Biochemist: How does the starting minibinder sit on this target, an ABM domain-containing protein from Corynebacterium?

Target: MILINVQFHVKPEYADTFLDEINWYTEACNAEPGCIDFKWYRDPEDSQRFLLLESYADGKDVEHVQGEHFKRACDEFPKYLVETPDIINVHIDGRTGWDKMGEFAVD

Starting binder: SMLEERIRRLIAQGERLLAEHELAPEDAEDIRTLAEFFKDYLELAAQGKAEKMSQIHRTAINSADYLEELLDRIERELQ

In silico complex, binder last:
Amino acid sequence: MILINVQFHVKPEYADTFLDEINWYTEACNAEPGCIDFKWYRDPEDSQRFLLLESYADGKDVEHVQGEHFKRACDEFPKYLVETPDIINVHIDGRTGWDKMGEFAVD
Amino acid sequence: SMLEERIRRLIAQGERLLAEHELAPEDAEDIRTLAEFFKDYLELAAQGKAEKMSQIHRTAINSADYLEELLDRIERELQ
């Protein structure tokens, strides 16, 4: 599995509309056959900061970066951003999905 | 770079296997998709841009490992 975390710092004038304005990208990425996760989280202590949690099946992250929606995002996203996002991209060998955290089991 | 040389070798190996054998449809599609991506990556590398494009660069590393494993399996199955 390819696991990717991206930290976004959105301009104050876009903070409340960012997720709506880029929903075309979120929908397109989630529609990719190889996409396991593509999910936004907003920092509860800083309304301008967002985490993007992405994951892809092995060999399917290439289809993501070659997609027309990825190319469009490269052109359009910088206008929303205060700074270049921080990113970690890691291949986790042998993993195909999330485990359940049994320590916090919910019935 | 060492990654670029590895990528050129993997492209050549994949294209050779496609030309010389009738591969399973899924395997052939993976080789073609990855070869196309790698050719775009090599163009970015020639411009000195590849390492700055962190997601594309890490995708190239991950995909090189994936393609190498795929081609090794295919060659074992062919003998």

Structural biologist: The structures and binding effects here are all computed predictions, with no experimental measurement behind them. The binder lays its second and third helices against a target helix and neighboring strands. Binder Leu34, Phe37 and Thr59 gather around Val62 on that helix, while binder Asp40 hydrogen-bonds to target Gln66. Binder Gln55, Arg58 and Asn62 reach the strands, and binder Tyr66 rests on a loop.

Biochemist: What does D65R do in the binder's third helix?

Structural biologist: Binder Asp65 has no lasting contact with the target. The mutation is predicted to boost binding, so Arg65 enters the working design. It packs against target His91, on a strand, and hydrogen-bonds to it, probably because the longer side chain spans a gap that aspartate cannot.

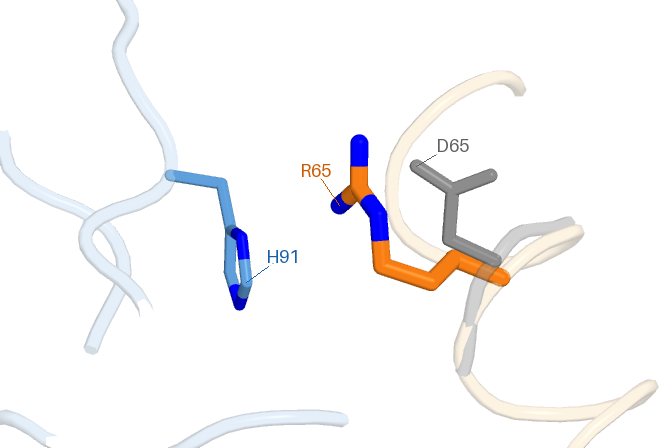
D65R beside target His91, with the old side chain gray, the new one orange and the target blue. Here and below, any dashes link polar atoms that lie close in one sampled model; the discussion ignores those that don't recur across predictions.

Biochemist: And S63M, on the same helix?

Structural biologist: Binder Ser63 only grazes target Asp61 and Val62. Predicted affinity decreases sharply. No reliable bound arrangement emerges, so I can only infer that methionine is too bulky this close to the target helix.

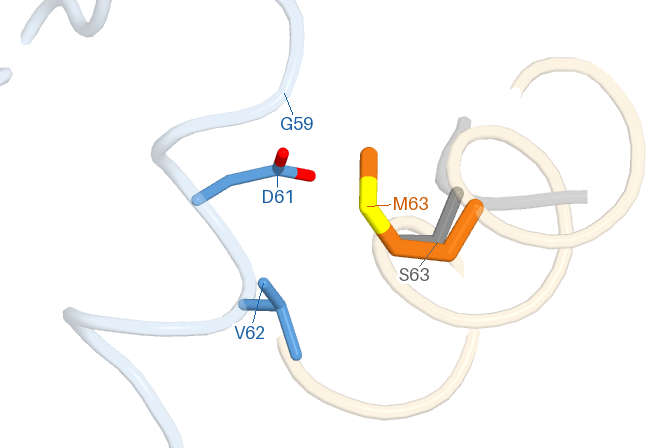
S63M with target Gly59, Asp61 and Val62.

Biochemist: What about R58Q together with R65V?

Structural biologist: Binder Arg58 lies against target Asn89, and binder Arg65 holds target His91. This design comes out far behind in the prediction. Gln58 still meets Asn89, but Val65 makes no steady contact, and binder Asn62 loses its packing against target Ile2. Losing His91 plausibly matters, though either mutation could contribute.

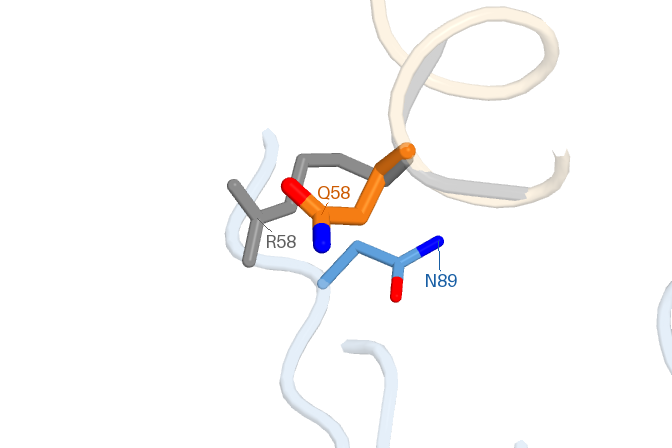
R58Q beside target Asn89.

Biochemist: How does F37V with Q55R fare?

Structural biologist: Binder Phe37, on helix 2, covers target Val62, Val65 and Gln66. Binder Gln55, on helix 3, hydrogen-bonds to target His64 and touches Val65 and Ile87. The result is a much poorer predicted binder, with no dependable placement. Valine may leave the nonpolar patch underfilled, while arginine may bring a charge where it is hard to bury.

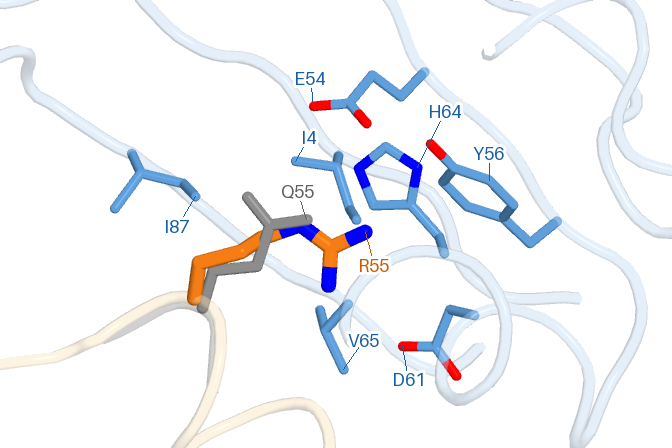
Q55R among target residues including His64, Val65 and Ile87.

Biochemist: What happens with R65L alone?

Structural biologist: Binder Arg65 offers target His91 both packing and a hydrogen bond. Leucine is predicted to diminish binding, so arginine stays. Leu65 merely brushes the histidine and has no side-chain donor, suggesting that this position benefits from both reach and a polar tip.

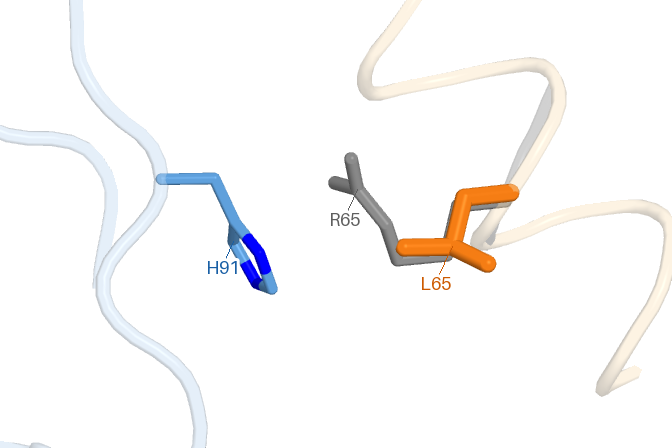
R65L beside target His91.

Biochemist: And N62Y?

Structural biologist: Binder Asn62, on helix 3, touches target Ile2 and hydrogen-bonds to Asp61 and Asn89, bridging the target's helix and a strand. Predicted affinity decreases greatly, and the binder cannot be placed with confidence. A large ring probably cannot reproduce the bridge made by a compact amide.

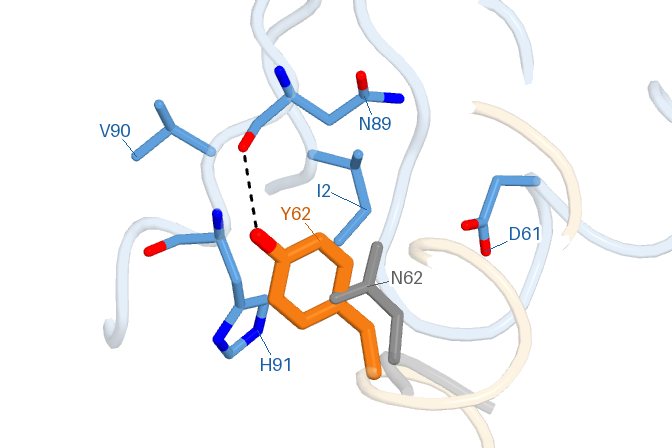
N62Y with target residues including Ile2, Asp61 and Asn89.

Biochemist: Suppose N62H comes with Y66E?

Structural biologist: That changes the same bridge along with binder Tyr66, which lies over the target loop at Asp58 and Gly59. The pair is predicted to diminish binding severely, leaving no trustworthy complex. Histidine may misalign the hydrogen bonds, and glutamate may repel target Asp58, but their effects cannot be separated.

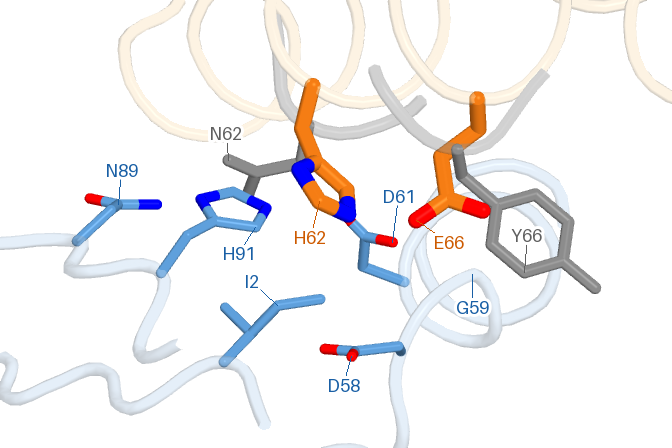
N62H and Y66E near target Ile2, Asp58, Gly59, Asp61 and Asn89.

Biochemist: What does F37R do?

Structural biologist: The ring of binder Phe37 sits across target Val62, Val65 and Gln66. With arginine, the design comes out far behind in the prediction and has no well-defined binding position. This lone mutation suggests that the target's valines need a nonpolar face, which a flexible, charged side chain supplies poorly.

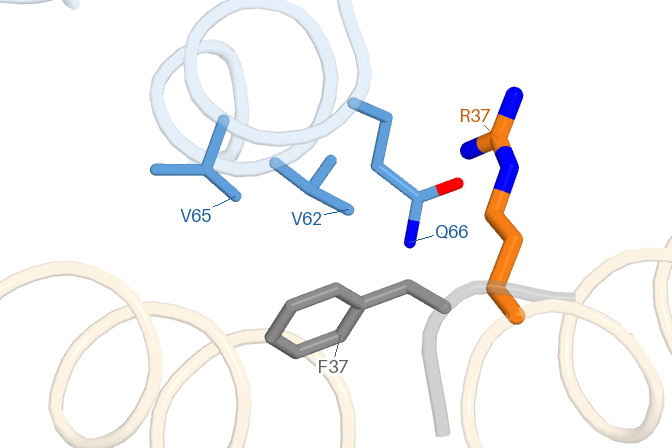
F37R with target Val62, Val65 and Gln66.

Biochemist: How about Y66Q?

Structural biologist: Binder Tyr66 covers target Asp58 and Gly59. Glutamine makes a much poorer predicted binder and only skims those residues. Glycine leaves backbone accessible to a flat ring, so lost packing is a likely cause. Even a neutral replacement is costly here, so charge need not explain the earlier glutamate design.

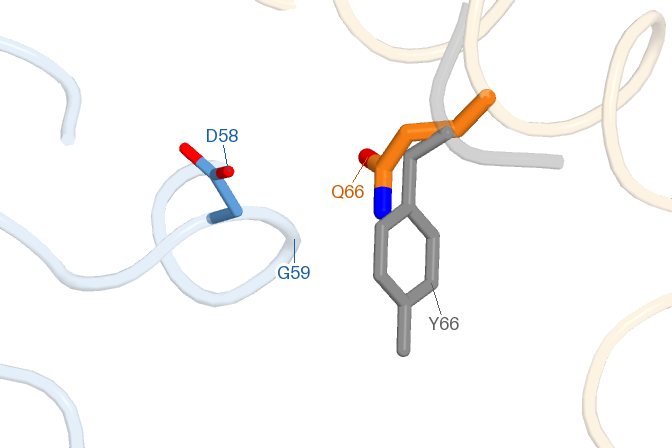
Y66Q beside target Asp58 and Gly59.

Biochemist: What about S54V and Q55I, earlier in helix 3?

Structural biologist: Binder Ser54 lightly touches target Ile87, while binder Gln55 contacts target Val65 and Ile87 and hydrogen-bonds to His64. Predicted affinity decreases. Yet Val54 now packs against target Ile87, Ile55 meets target Ile4, Phe70 and Ile87, and binder Arg58 gains a hydrogen bond to the backbone of target Asn89. Perhaps these gains cannot repay the lost His64 and Val65 contacts.

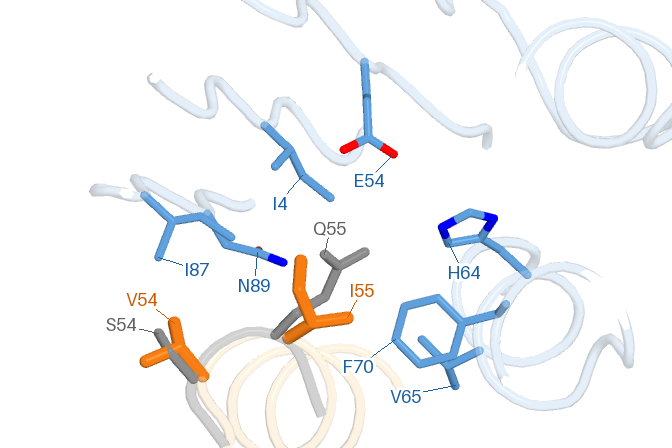
S54V and Q55I near target Ile4, His64, Val65, Phe70 and Ile87.

Biochemist: And L34D combined with S63V?

Structural biologist: Binder Leu34, on helix 2, leans on target Val62, and binder Ser63 just reaches target Asp61 and Val62. The combination is predicted to diminish binding greatly, with no credible docked structure. Aspartate beside a nonpolar valine could be costly, as could extra bulk at binder position 63.

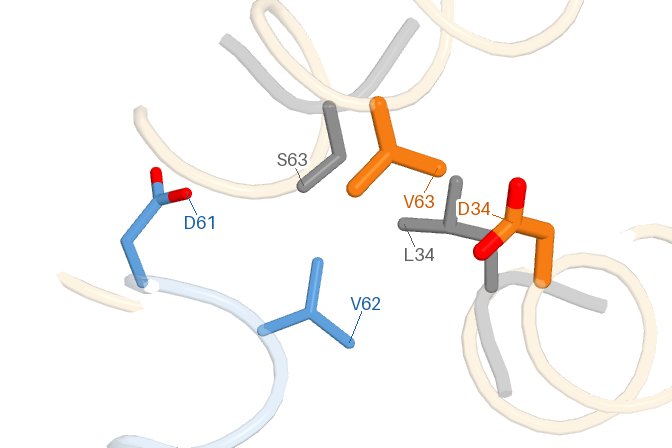
L34D and S63V with target Asp61 and Val62.

Biochemist: What do T33Y and L34F do together?

Structural biologist: On helix 2, binder Thr33 grazes target Gln66, and binder Leu34 contacts target Val62. This design comes out ahead in the prediction, and both mutations join Arg65 in the working design. Tyr33 packs against target Val62 and Glu63, and Phe34 against target Gly59 and Val62. The rings probably cover more surface around that valine, though neither can take sole credit.

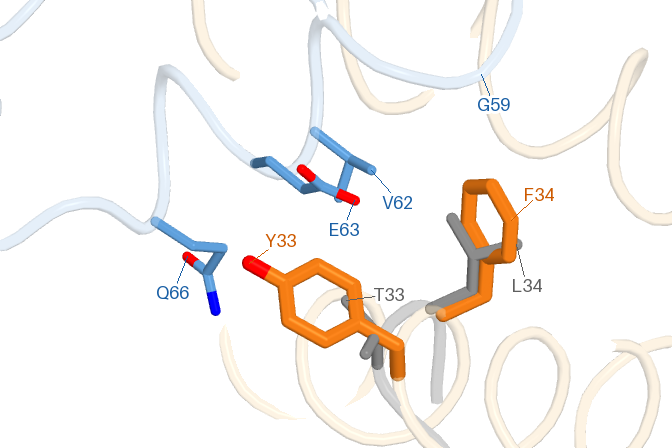
T33Y and L34F with target Gly59, Val62, Glu63 and Gln66.

Biochemist: How does F37H with T59V compare?

Structural biologist: Binder Phe37 and Thr59 both touch target Val62 and Val65, with the ring also reaching target Gln66 and the threonine target Asp61. Predicted affinity decreases steeply, and the binding geometry is unresolved. Histidine is smaller and more polar than phenylalanine, while valine removes a hydroxyl near an aspartate; either might spoil the fit.

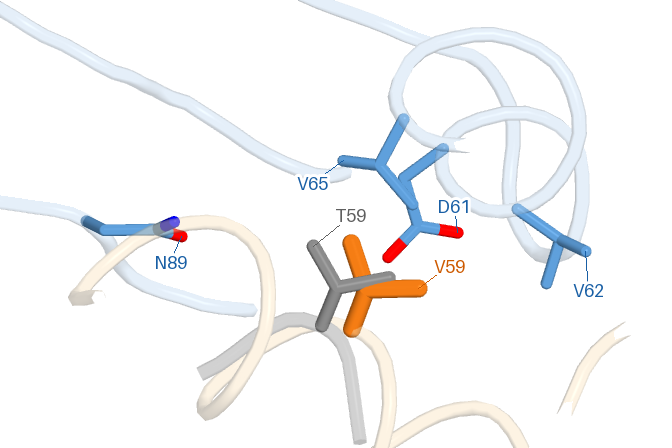
T59V with target Asp61, Val62, Val65 and Asn89.

Biochemist: And I56L?

Structural biologist: Binder Ile56, on helix 3, rests against target Phe70. Leucine gives a far poorer predicted binder and contacts target Val65 instead. The two side chains are equal in size and similarly nonpolar, so the position of the branch probably matters, although this small contact shift hardly explains so large a drop.

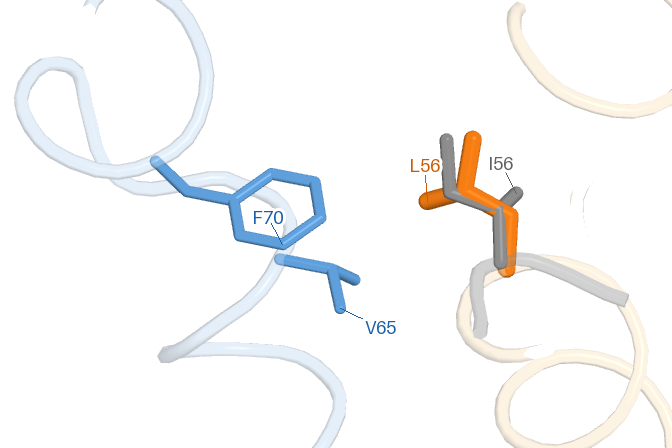
I56L with target Val65 and Phe70.

Biochemist: What follows from R58H plus T59K?

Structural biologist: Binder Arg58 meets target Asn89, and binder Thr59 nestles among target Asp61, Val62 and Val65. The design falls far behind in the prediction, without a reliable bound structure. Lysine may be too long for threonine's niche, though the histidine could also be responsible.

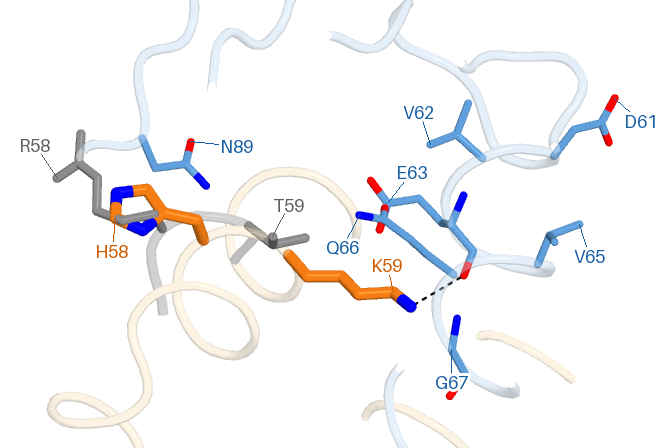
R58H and T59K near target Asp61, Val62, Val65 and Asn89.

Biochemist: And R58L with N62H?

Structural biologist: Binder Arg58 and Asn62 both engage target Asn89, and the latter also contacts target Ile2 and Asp61. These mutations are predicted to diminish binding sharply, and no convincing complex results. Every design replacing binder Asn62 fares badly, consistent with a need for its hydrogen bonds. Arg58 is never changed alone, so its importance is less clear.

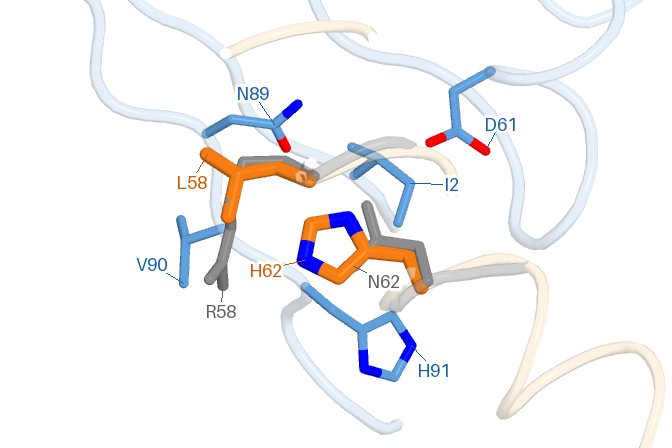
R58L and N62H near target Ile2, Asp61 and Asn89.

Biochemist: What about E29H with F34I?

Structural biologist: On helix 2, binder Glu29 has no persistent target contact, while binder Phe34 touches target Gly59 and Val62. Predicted affinity increases, and the working design takes both mutations. His29 hydrogen-bonds to target Glu63, whereas Ile34 only brushes Val62. Binder Asp30 also comes close to the like-charged Glu63. The new bond and the removal of a negative charge may outweigh those apparent costs, but neither mutation is assessed alone.

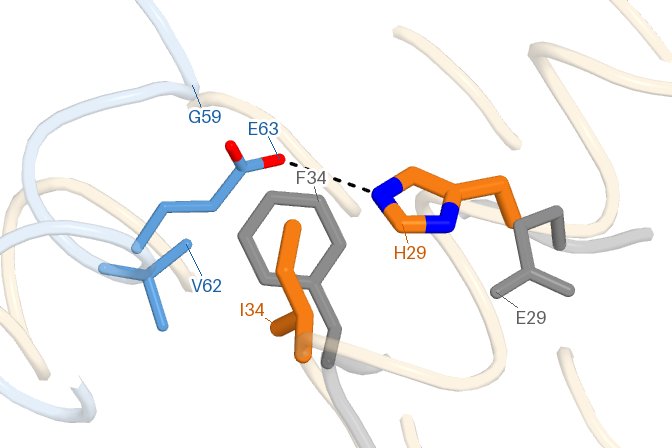
E29H and F34I with target Gly59, Val62 and Glu63.

Biochemist: Which design ranks highest overall?

Structural biologist: That working design, which differs from the start by E29H, T33Y, L34I and D65R. It is a far better predicted binder than the starting sequence, and its confidently modelled interface includes a salt bridge from binder Asp30 to target Lys60.

Its sequence is: SMLEERIRRLIAQGERLLAEHELAPEDAHDIRYIAEFFKDYLELAAQGKAEKMSQIHRTAINSARYLEELLDRIERELQ

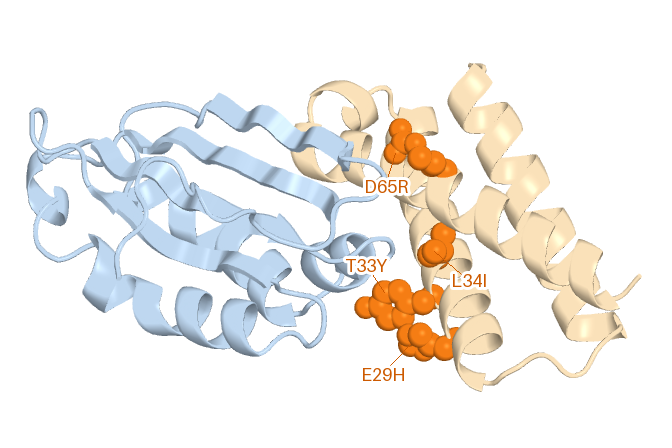
The whole final complex, with the target pale blue, the binder pale orange and side chains that differ from the start as orange spheres.

Biochemist: So what does this target want from a binder?

Structural biologist: The predictions favor close packing over target Val62 and Val65, supplied by the binder's aromatic Phe37 and compact Thr59, with Tyr33 alongside and a nonpolar residue at position 34. They also favor the ring of binder Tyr66 over the target loop, and isoleucine over leucine at binder position 56.

Around that center, they favor polar side chains of suitable reach: binder Asn62 for target Asp61 and Asn89, binder Arg65 for target His91, and possibly binder His29 for target Glu63. The top design also keeps binder Asp40 bonded to target Gln66, and binder Gln55 and Arg58 against the strands.

They disfavor charge at binder position 37, bulk at 63 and replacing the amide at 62 with a ring. Charges at binder positions 34, 55 and 59 also look risky, though that evidence comes only from paired mutations. Extra nonpolar packing need not raise predicted affinity when it costs a hydrogen bond.